Designing an antibody Fv against antitoxin HigA-1

The target is antitoxin HigA-1 from Rhodospirillaceae: MYKLNREPTHPGVILKEFFLEPNNISVLAFAAEAGLSRKHLSQIVNGHAGITPDTAVRIAAVIGNTAQFWMNGQTAYDLWHAEKRLAEGKPVRRNAFAIKRRDEAA

The starting antibody has a heavy chain (HC) and a light chain (LC), each numbered sequentially: VH: EVQLVESGGGLVQPGGSLRLSCAASEFKNDHYLASWVRQAPGKGLEWVSVIFMAPLLDYADSVKGRFTISRDSSKNTLYLQMNSLRAEDTAVYYCARQESPGTFAYWGQGTLVTVSS VL: DIQMTQPPSPLFASVGDRVTITCRASQSVSKVLAWYQQKPGKAPKLLIYKASDLESGVPSRFSGSGSETEFTLTISSLQPDDFATYYCQQSFSMMYTFGQGTKVEIK

Structure prediction before any mutation:
């Protein structure tokens, strides 16, 4: 049973809107500092490519925040889209094997 | 005019918990960054945490694992859950909003948190 | 972390003086630097953002300059209302950092 929330903002769009554009930092300049190609970073900030762990570390170093911030954003975005695809496809039976967990004390 | 009002401060023992709230008079949209900034008595300003929306958030190293920032856009309210409080957490806590990234143009009045035996 | 350093406090001045407060960043912050004024018991008040842009409602006697690692706040003719503590703050990184503050006191 899958209930879709609002689509999360792509973390690359966050990078563009809150860090690059307001500070007049070009994609070219940021890519050079982060050791990324201009084309790859352009795809990220336009929401066409995901942020990988390697890319997250590089972005975080240049921005001065944490790689976890960027990975959390990417994970939320990817999970939302994966849940959307599942909801549109064949149903998956919840708890099909009735696996009992340690934290569910009898 | 946008007004930010903090509440929930008080006296608490070390190891205790408090939840701070920051209510806004009006936000036109939810497309902004919000932060908590604290100031120990007689000291300078220290950034504590920032949130766009969960899970797009971050913390200063000094509070990571103990503090949790959240927001409820339906109530225009920002929260800071503070657990495992220490004496060095004693400060006035301000909420601040960044509608223009890189600037804290809107500040609340602050709420005092005192952590003492 | 980007450390922000301001000169030792206090800075003594008289009404009418030109007052200059400097701020140095441990690494380049481009022009992503703000200046705040704080009076006792009050929240900080934004004066300058983007190193040189004056916030609405702030008197024109306040000005900012600089880029990269060195920044200056100038009060062209100090008024009685300007005796306060002034903080610089970088927001180039999301781990925002403030200078320790420079208190402007009456000579």
């Amino acid at each position: 049973m899958y209930k879709l929330n609002r689509e999360p903002t792509h973390p690359g769009v966050i990078l563009k809107e809150f860090f690059l554009e307001p500070n007049n930092i070009s994609v070219l300049a940021f890519a050079a500092e982060a050791g990324l190609s201009r084309k790859h970073l352009s795809q990220i900030v336009n929401g066409h490519a995901g942020i990988t762990p390697d890319t997250a570390v590089r972005i975080a170093a240049v921005i001065g925040n944490t790689a976890q911030f960027w990975m959390n954003g990417q994970t939320a975005y990817d999970l939302w889209h994966a849940e959307k695809r599942l909801a549109e496809g064949k149903p998956v039976r919840r708890n099909a094997f009735a696996i009992k967990r340690r934290d569910e004390a009898a | 005019e946008v007004q930010l009002v903090e509440s929930g401060g008080g006296l608490v023992q070390p190891g205790g918990s408090l939840r701070l709230s920051c209510a806004a008079s009006e936000f036109k949209n939810d497309h902004y960054l919000a932060s908590w900034v604290r100031q120990a008595p007689g000291k300078g300003l220290e950034w504590v945490s920032v949130i766009f929306m969960a899970p797009l958030l971050d913390y200063a190293d000094s509070v990571k694992g103990r503090f949790t920032i959240s927001r409820d856009s339906s109530k225009n309210t920002l929260y800071l859950q503070m657990n495992s409080l220490r004496a060095e957490d004693t400060a006035v806590y301000y909420c601040a909003r960044q509608e223009s990234p890189g600037t804290f143009a809107y500040w609340g009045q602050g709420t005092l948190v005192t952590v003492s035996s | 972390d980007i450390q922000m350093t301001q000169p030792p406090s206090p800075l003594f001045a008289s009404v009418g003086d030109r007052v200059t407060i400097t701020c140095r960043a441990s690494q380049s912050v481009s022009k992503v630097l703000a200046w705040y004024q704080q009076k006792p018991g009050k929240a900080p008040k934004l004066l300058i953002y983007k190193a040189s842009d004056l916030e609405s409602g702030v008197p024109s006697r306040f000005s900012g300059s600089g880029s990269e690692t060195e920044f200056t706040l100038t009060i062209s003719s100090l008024q009685p209302d300007d005796f306060a503590t002034y903080y610089c703050q970088q927001s180039f990184s999301m781990m925002y950092t403030f200078g320790q503050g420079t208190k402007v006191e009456i000579k």

Every structure and every verdict on binding here comes from a prediction, and none from a measurement.

1. What happens on changing HC aspartate 58 to histidine, when the starting design has no reliable placement on the target? Predicted affinity is lower, so the start remains the incumbent, the best design so far. The mutant cannot be placed reliably either, leaving no contacts to explain the drop.

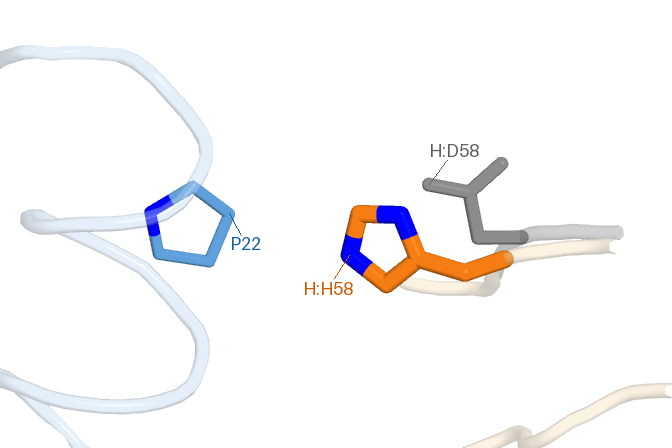
HC aspartate 58 (gray) to histidine (orange) with target Pro22 (blue), the old binder laid onto the new pose. The close-ups each come from a single predicted structure, whose polar contacts are dashed; the text follows the consensus of the predictions, so the two can differ.

2. How does the start respond to HC leucine 33 to aspartate with HC leucine 57 to histidine, two positions without known partners? This mutant also has lower predicted affinity and is dropped. Its binding mode is too uncertain to suggest why.

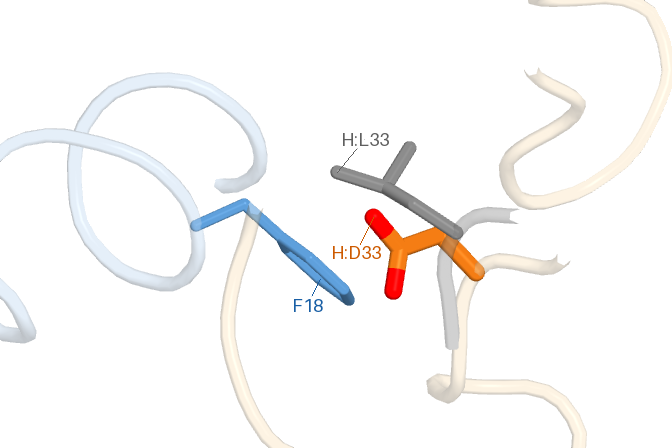
HC leucine 33 to aspartate, shown with target Phe18.

3. What about HC proline 101 to phenylalanine with LC methionine 95 to serine, in CDR-H3 and CDR-L3, again with no established contacts? Predicted affinity comes out lower, and the incumbent stays. There is still no dependable structure to interpret.

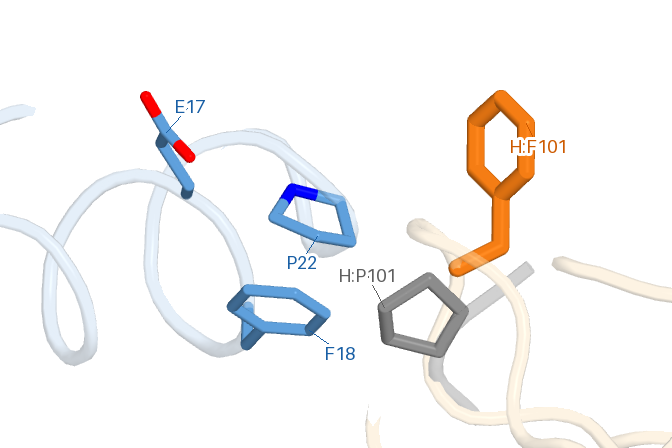
HC proline 101 to phenylalanine, with target Glu17, Phe18 and Pro22.

4. What follows from HC methionine 53 to aspartate with LC serine 30 to tyrosine, in CDR-H2 and CDR-L1? Predicted affinity is higher, and this mutant becomes the incumbent. A credible complex emerges, in which LC Tyr30 hydrogen-bonds to target Glu33 and HC Asp53 grazes target Leu4 and Arg6. The hydrogen bond may help, as may a negative charge near arginine, but neither substitution is tested alone.

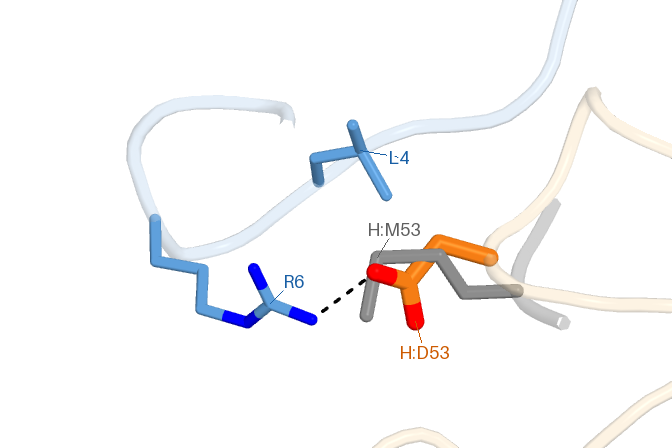
HC methionine 53 to aspartate, with target Leu4 and Arg6.

5. LC Phe92 rests against target Ile25 and Val62, and LC Met95 against target Asn65. What do LC phenylalanine 92 to valine and LC methionine 95 to proline do? They lower predicted affinity and are discarded. The antibody no longer docks convincingly. Valine may be too short for the hydrophobic patch, or proline may distort CDR-L3.

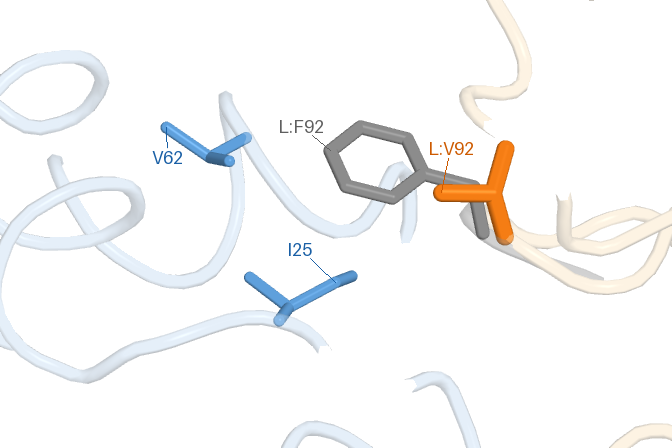
LC phenylalanine 92 to valine, with target Ile25 and Val62.

6. LC Tyr30 bonds to target Glu33, while LC Met94 lies against target Phe19, Asn65 and Phe69. How does LC tyrosine 30 to arginine with LC methionine 94 to phenylalanine compare? Predicted affinity is about the same, and the incumbent stands. LC Arg30 finds no lasting partner, while LC Phe94 keeps methionine's neighbours. The hydrogen bond seems dispensable, unless the new ring offsets its loss.

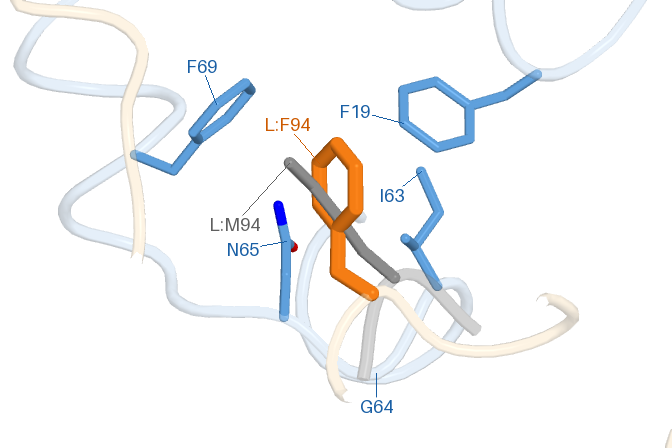
LC methionine 94 to phenylalanine, with target Phe19, Ile63, Asn65 and Phe69.

7. From those same contacts, what comes of LC tyrosine 30 to lysine with LC methionine 94 to threonine? Predicted affinity hardly moves, and neither is kept. LC Lys30 only brushes target Glu33, and LC Thr94 retains target Phe19 and Asn65 but loses Phe69. HC Phe52 picks up target Phe19 and Phe69, and HC Leu56 gains target Ile14, while HC Ala54 leaves target Tyr2 and HC Asp58 loses its hydrogen bond to target Thr66. These gains and losses may cancel.

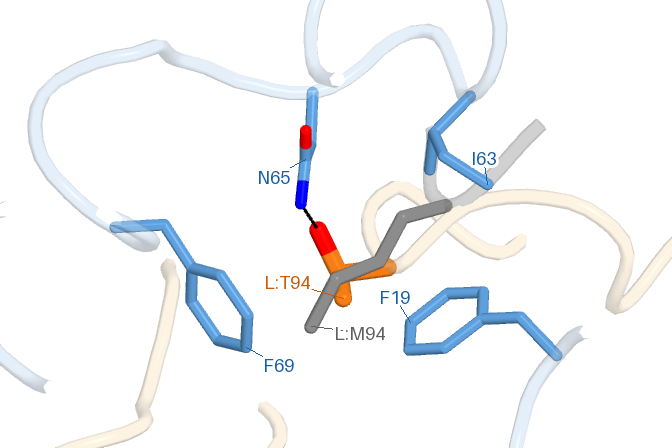
LC methionine 94 to threonine, with target Phe19, Ile63, Asn65 and Phe69.

8. HC Ala54 contacts target Tyr2, and HC Leu56 covers target Phe69 and Gly73. What is the effect of HC alanine 54 to arginine with HC leucine 56 to arginine? Predicted affinity is far lower, so the incumbent holds. No trustworthy complex remains. Two long, charged side chains probably suit this largely nonpolar surface poorly, since burying an unpaired charge is costly.

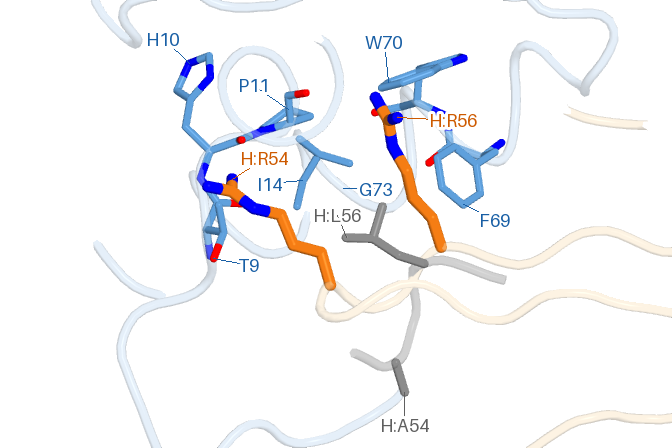
HC leucine 56 to arginine and alanine 54 to arginine, laid onto the earlier design's pose, with target Pro11, Ile14, Phe69, Trp70 and Gly73.

9. LC Val32 touches target Asn23, and LC Phe92 sits on target Ile25 and Val62. How does LC valine 32 to leucine with LC phenylalanine 92 to valine fare? With lower predicted affinity, it is set aside, and its placement becomes uncertain. Both mutants carrying LC Val92 lose ground, which suggests that the aromatic ring matters, although each has a second substitution.

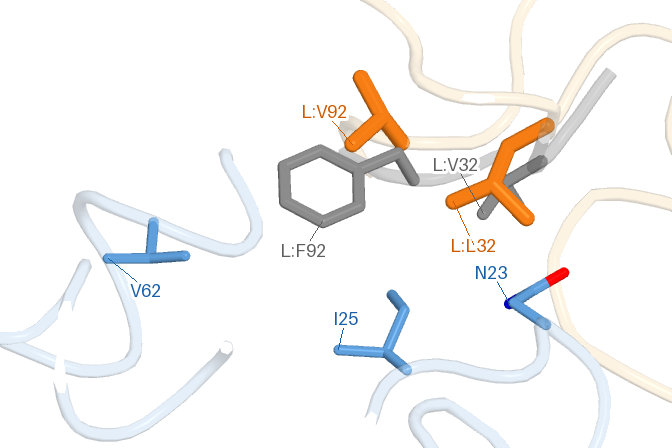
LC phenylalanine 92 to valine and valine 32 to leucine, with target Asn23, Ile25 and Val62.

10. HC His31 leans on target Phe18, which HC Gly102 just reaches. What results from HC histidine 31 to glutamine with HC glycine 102 to glutamate? Predicted affinity falls far below the incumbent's, and both are dropped. The binding mode is no longer defined. Losing ring-to-ring packing could be responsible, as could bringing a charge close to target Phe18.

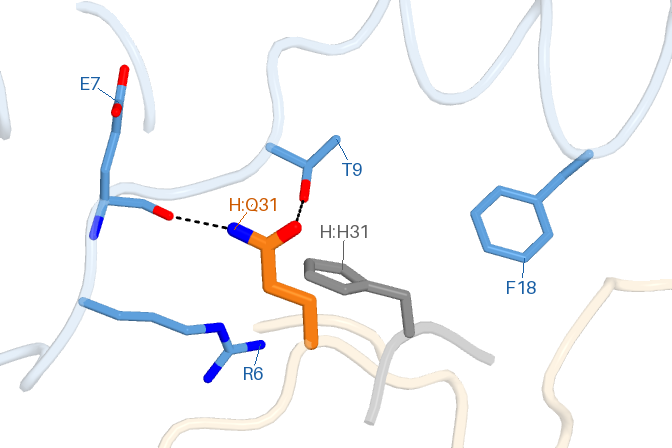
HC histidine 31 to glutamine, with target Arg6, Glu7, Thr9 and Phe18.

11. HC Phe52 nestles against target Thr9, Ile14 and Phe18. What does HC phenylalanine 52 to tyrosine do on its own? It gives higher predicted affinity and a new incumbent. HC Tyr52 preserves the packing and adds a hydrogen bond to target Thr9. The likely reason is that the added hydroxyl finds a polar partner while the ring keeps its hydrophobic ones.

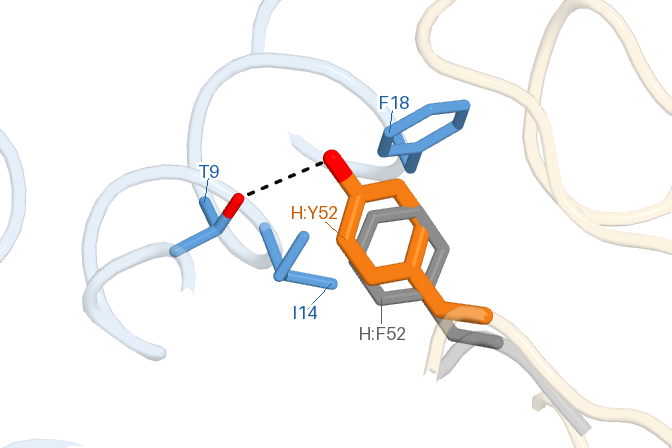
HC phenylalanine 52 to tyrosine, with target Thr9, Ile14 and Phe18.

12. HC Leu33 shares target Phe18 with HC Tyr52, which also bonds to target Thr9. What if HC leucine 33 to histidine accompanies HC tyrosine 52 to phenylalanine? Predicted affinity is lower, so leucine and tyrosine stay. HC His33 scarcely reaches target Phe18, and HC Phe52, without the hydrogen bond, shifts to target Phe18, Phe19 and Phe69. HC Leu56 gains target Ile14, but HC Asp58 loses its bond to target Thr66, and LC Met94 leaves target Ile63. Both lost hydrogen bonds and looser packing may contribute.

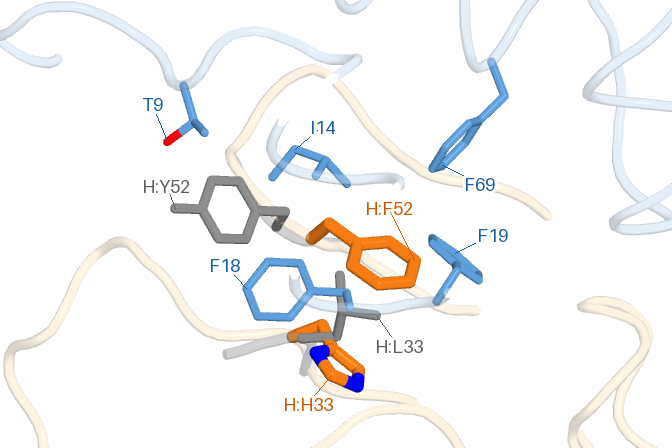
HC tyrosine 52 to phenylalanine and leucine 33 to histidine, with target Thr9, Ile14, Phe18, Phe19 and Phe69.

13. HC Leu56 covers target Phe69 and Gly73, while HC Gly102 now has no consistent contact. What comes of HC leucine 56 to methionine with HC glycine 102 to asparagine? The pair has higher predicted affinity and is carried forward. HC Met56 adds target Pro11, Ile14 and Trp70 to leucine's contacts, HC Asn102 skims target Pro22 and Asn23, and LC Ser93 gains a hydrogen bond to the backbone of target Ile63. Flexible, unbranched methionine plausibly fills the hydrophobic site better, though its share of the gain is not isolated.

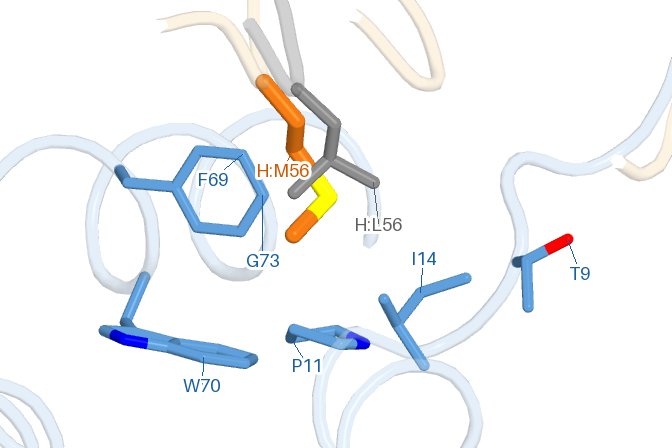
HC leucine 56 to methionine, with target Pro11, Ile14, Phe69, Trp70 and Gly73.

14. HC Ala54 now makes only glancing contact with target Tyr2. How does HC alanine 54 to threonine compare? Predicted affinity is essentially unchanged, and alanine stays. HC Thr54 touches target Leu4 just as lightly, so neither small side chain appears to contribute much.

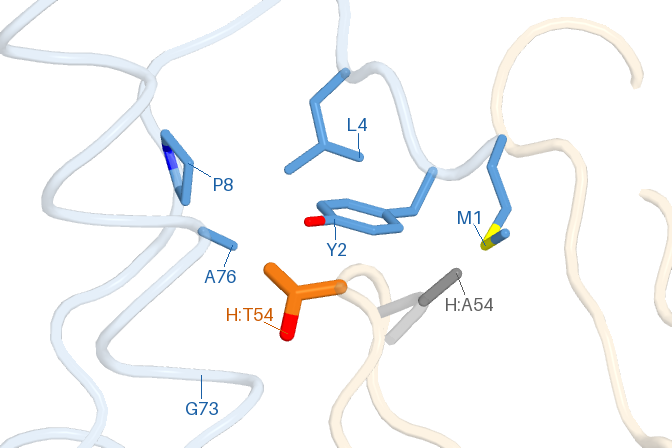
HC alanine 54 to threonine, with target Tyr2, Leu4 and Pro8.

15. HC Pro55 lies against target Asn72 and Ala76, its backbone hydrogen-bonded to that asparagine, and HC Pro101 brushes target Pro22. What do HC proline 55 to tryptophan and HC proline 101 to serine do? Predicted affinity is higher, making this mutant the incumbent. HC Trp55 keeps proline's interactions and extends to target Leu4 and Pro8, while HC Ser101 still only brushes target Pro22. Wider nonpolar contact is a likely cause, though removing either proline could also alter loop shape.

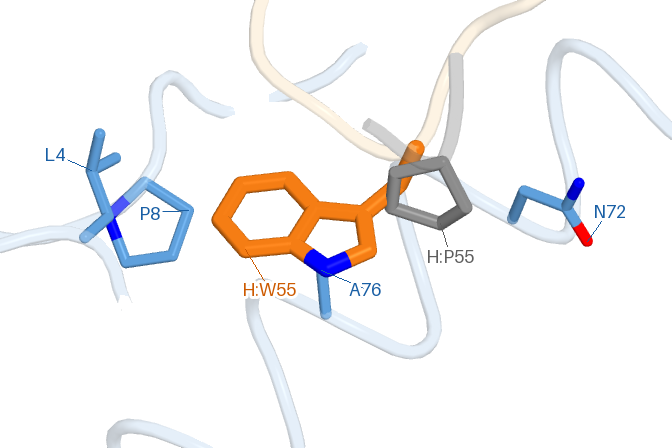
HC proline 55 to tryptophan, with target Leu4, Pro8, Asn72 and Ala76.

16. HC Ser100 grazes target Pro22, and LC Met94 contacts target Phe19, Ile63, Asn65 and Phe69, with a backbone-to-backbone hydrogen bond to that isoleucine. What follows from HC serine 100 to lysine with LC methionine 94 to leucine? Predicted affinity stays about level, and the incumbent remains. HC Lys100 has no stable partner, while LC Leu94 reproduces methionine's interactions. HC Asp58 trades its bond to the backbone of target Thr66 for one to target Asn65 and contact with target Phe69. HC Asp72 meets target Tyr2, and LC Lys50 stops packing against target Pro22. The exchanges appear to balance.

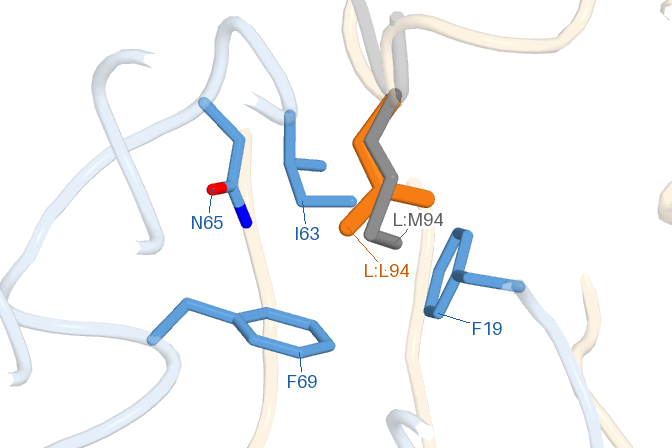
LC methionine 94 to leucine, with target Phe19, Ile63, Asn65 and Phe69.

The best design overall is mutant 15, with far higher predicted affinity than the start and a confidently modelled interface. It carries the new residues HC Tyr52, Asp53, Trp55, Met56, Ser101 and Asn102, plus LC Tyr30.

Its sequence is: VH: EVQLVESGGGLVQPGGSLRLSCAASEFKNDHYLASWVRQAPGKGLEWVSVIYDAWMLDYADSVKGRFTISRDSSKNTLYLQMNSLRAEDTAVYYCARQESSNTFAYWGQGTLVTVSS VL: DIQMTQPPSPLFASVGDRVTITCRASQSVYKVLAWYQQKPGKAPKLLIYKASDLESGVPSRFSGSGSETEFTLTISSLQPDDFATYYCQQSFSMMYTFGQGTKVEIK

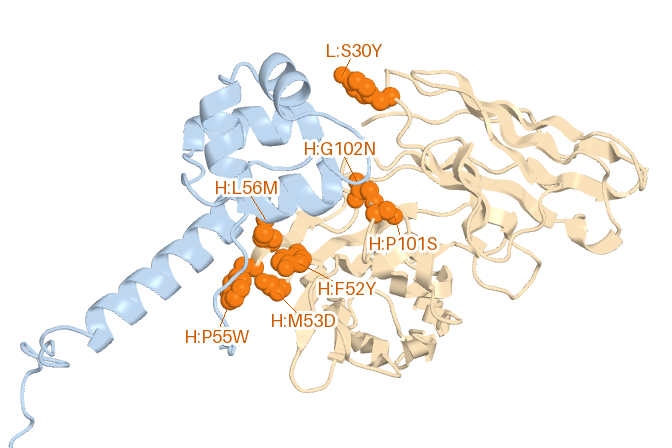
The final complex, with the target pale blue, the binder pale orange and side chains that differ from the start as orange spheres.

Against HigA-1, the predictions favor hydrophobic packing edged with polar bonds, much of it from CDR-H2. They prefer tyrosine at HC 52, covering target Ile14 and Phe18 while bonding to target Thr9. On the evidence of paired substitutions, they also favor a large aromatic at HC 55, reaching target Leu4 and Pro8, and a flexible nonpolar chain at HC 56, among target Pro11, Ile14, Phe69 and Trp70. In the final model, HC His31 and Leu33 press on target Phe18, and neutral HC Asn102 on target Phe19. HC Asp30 and Asp53 form salt bridges with target Arg6, and HC Asp58 bonds to target Thr66.

On the light chain, the predictions favor keeping LC Phe92 against target Ile25, with LC Ser93 and the LC 94 backbone bonding to the backbone of target Ile63. The side chains at LC 30, LC 94 and HC 100 appear more forgiving. The changes to avoid, each seen only in combination, are arginines at HC 54 and 56, glutamine at HC 31 with glutamate at HC 102, polar replacements for HC Leu33, and shrinking LC Phe92 to valine.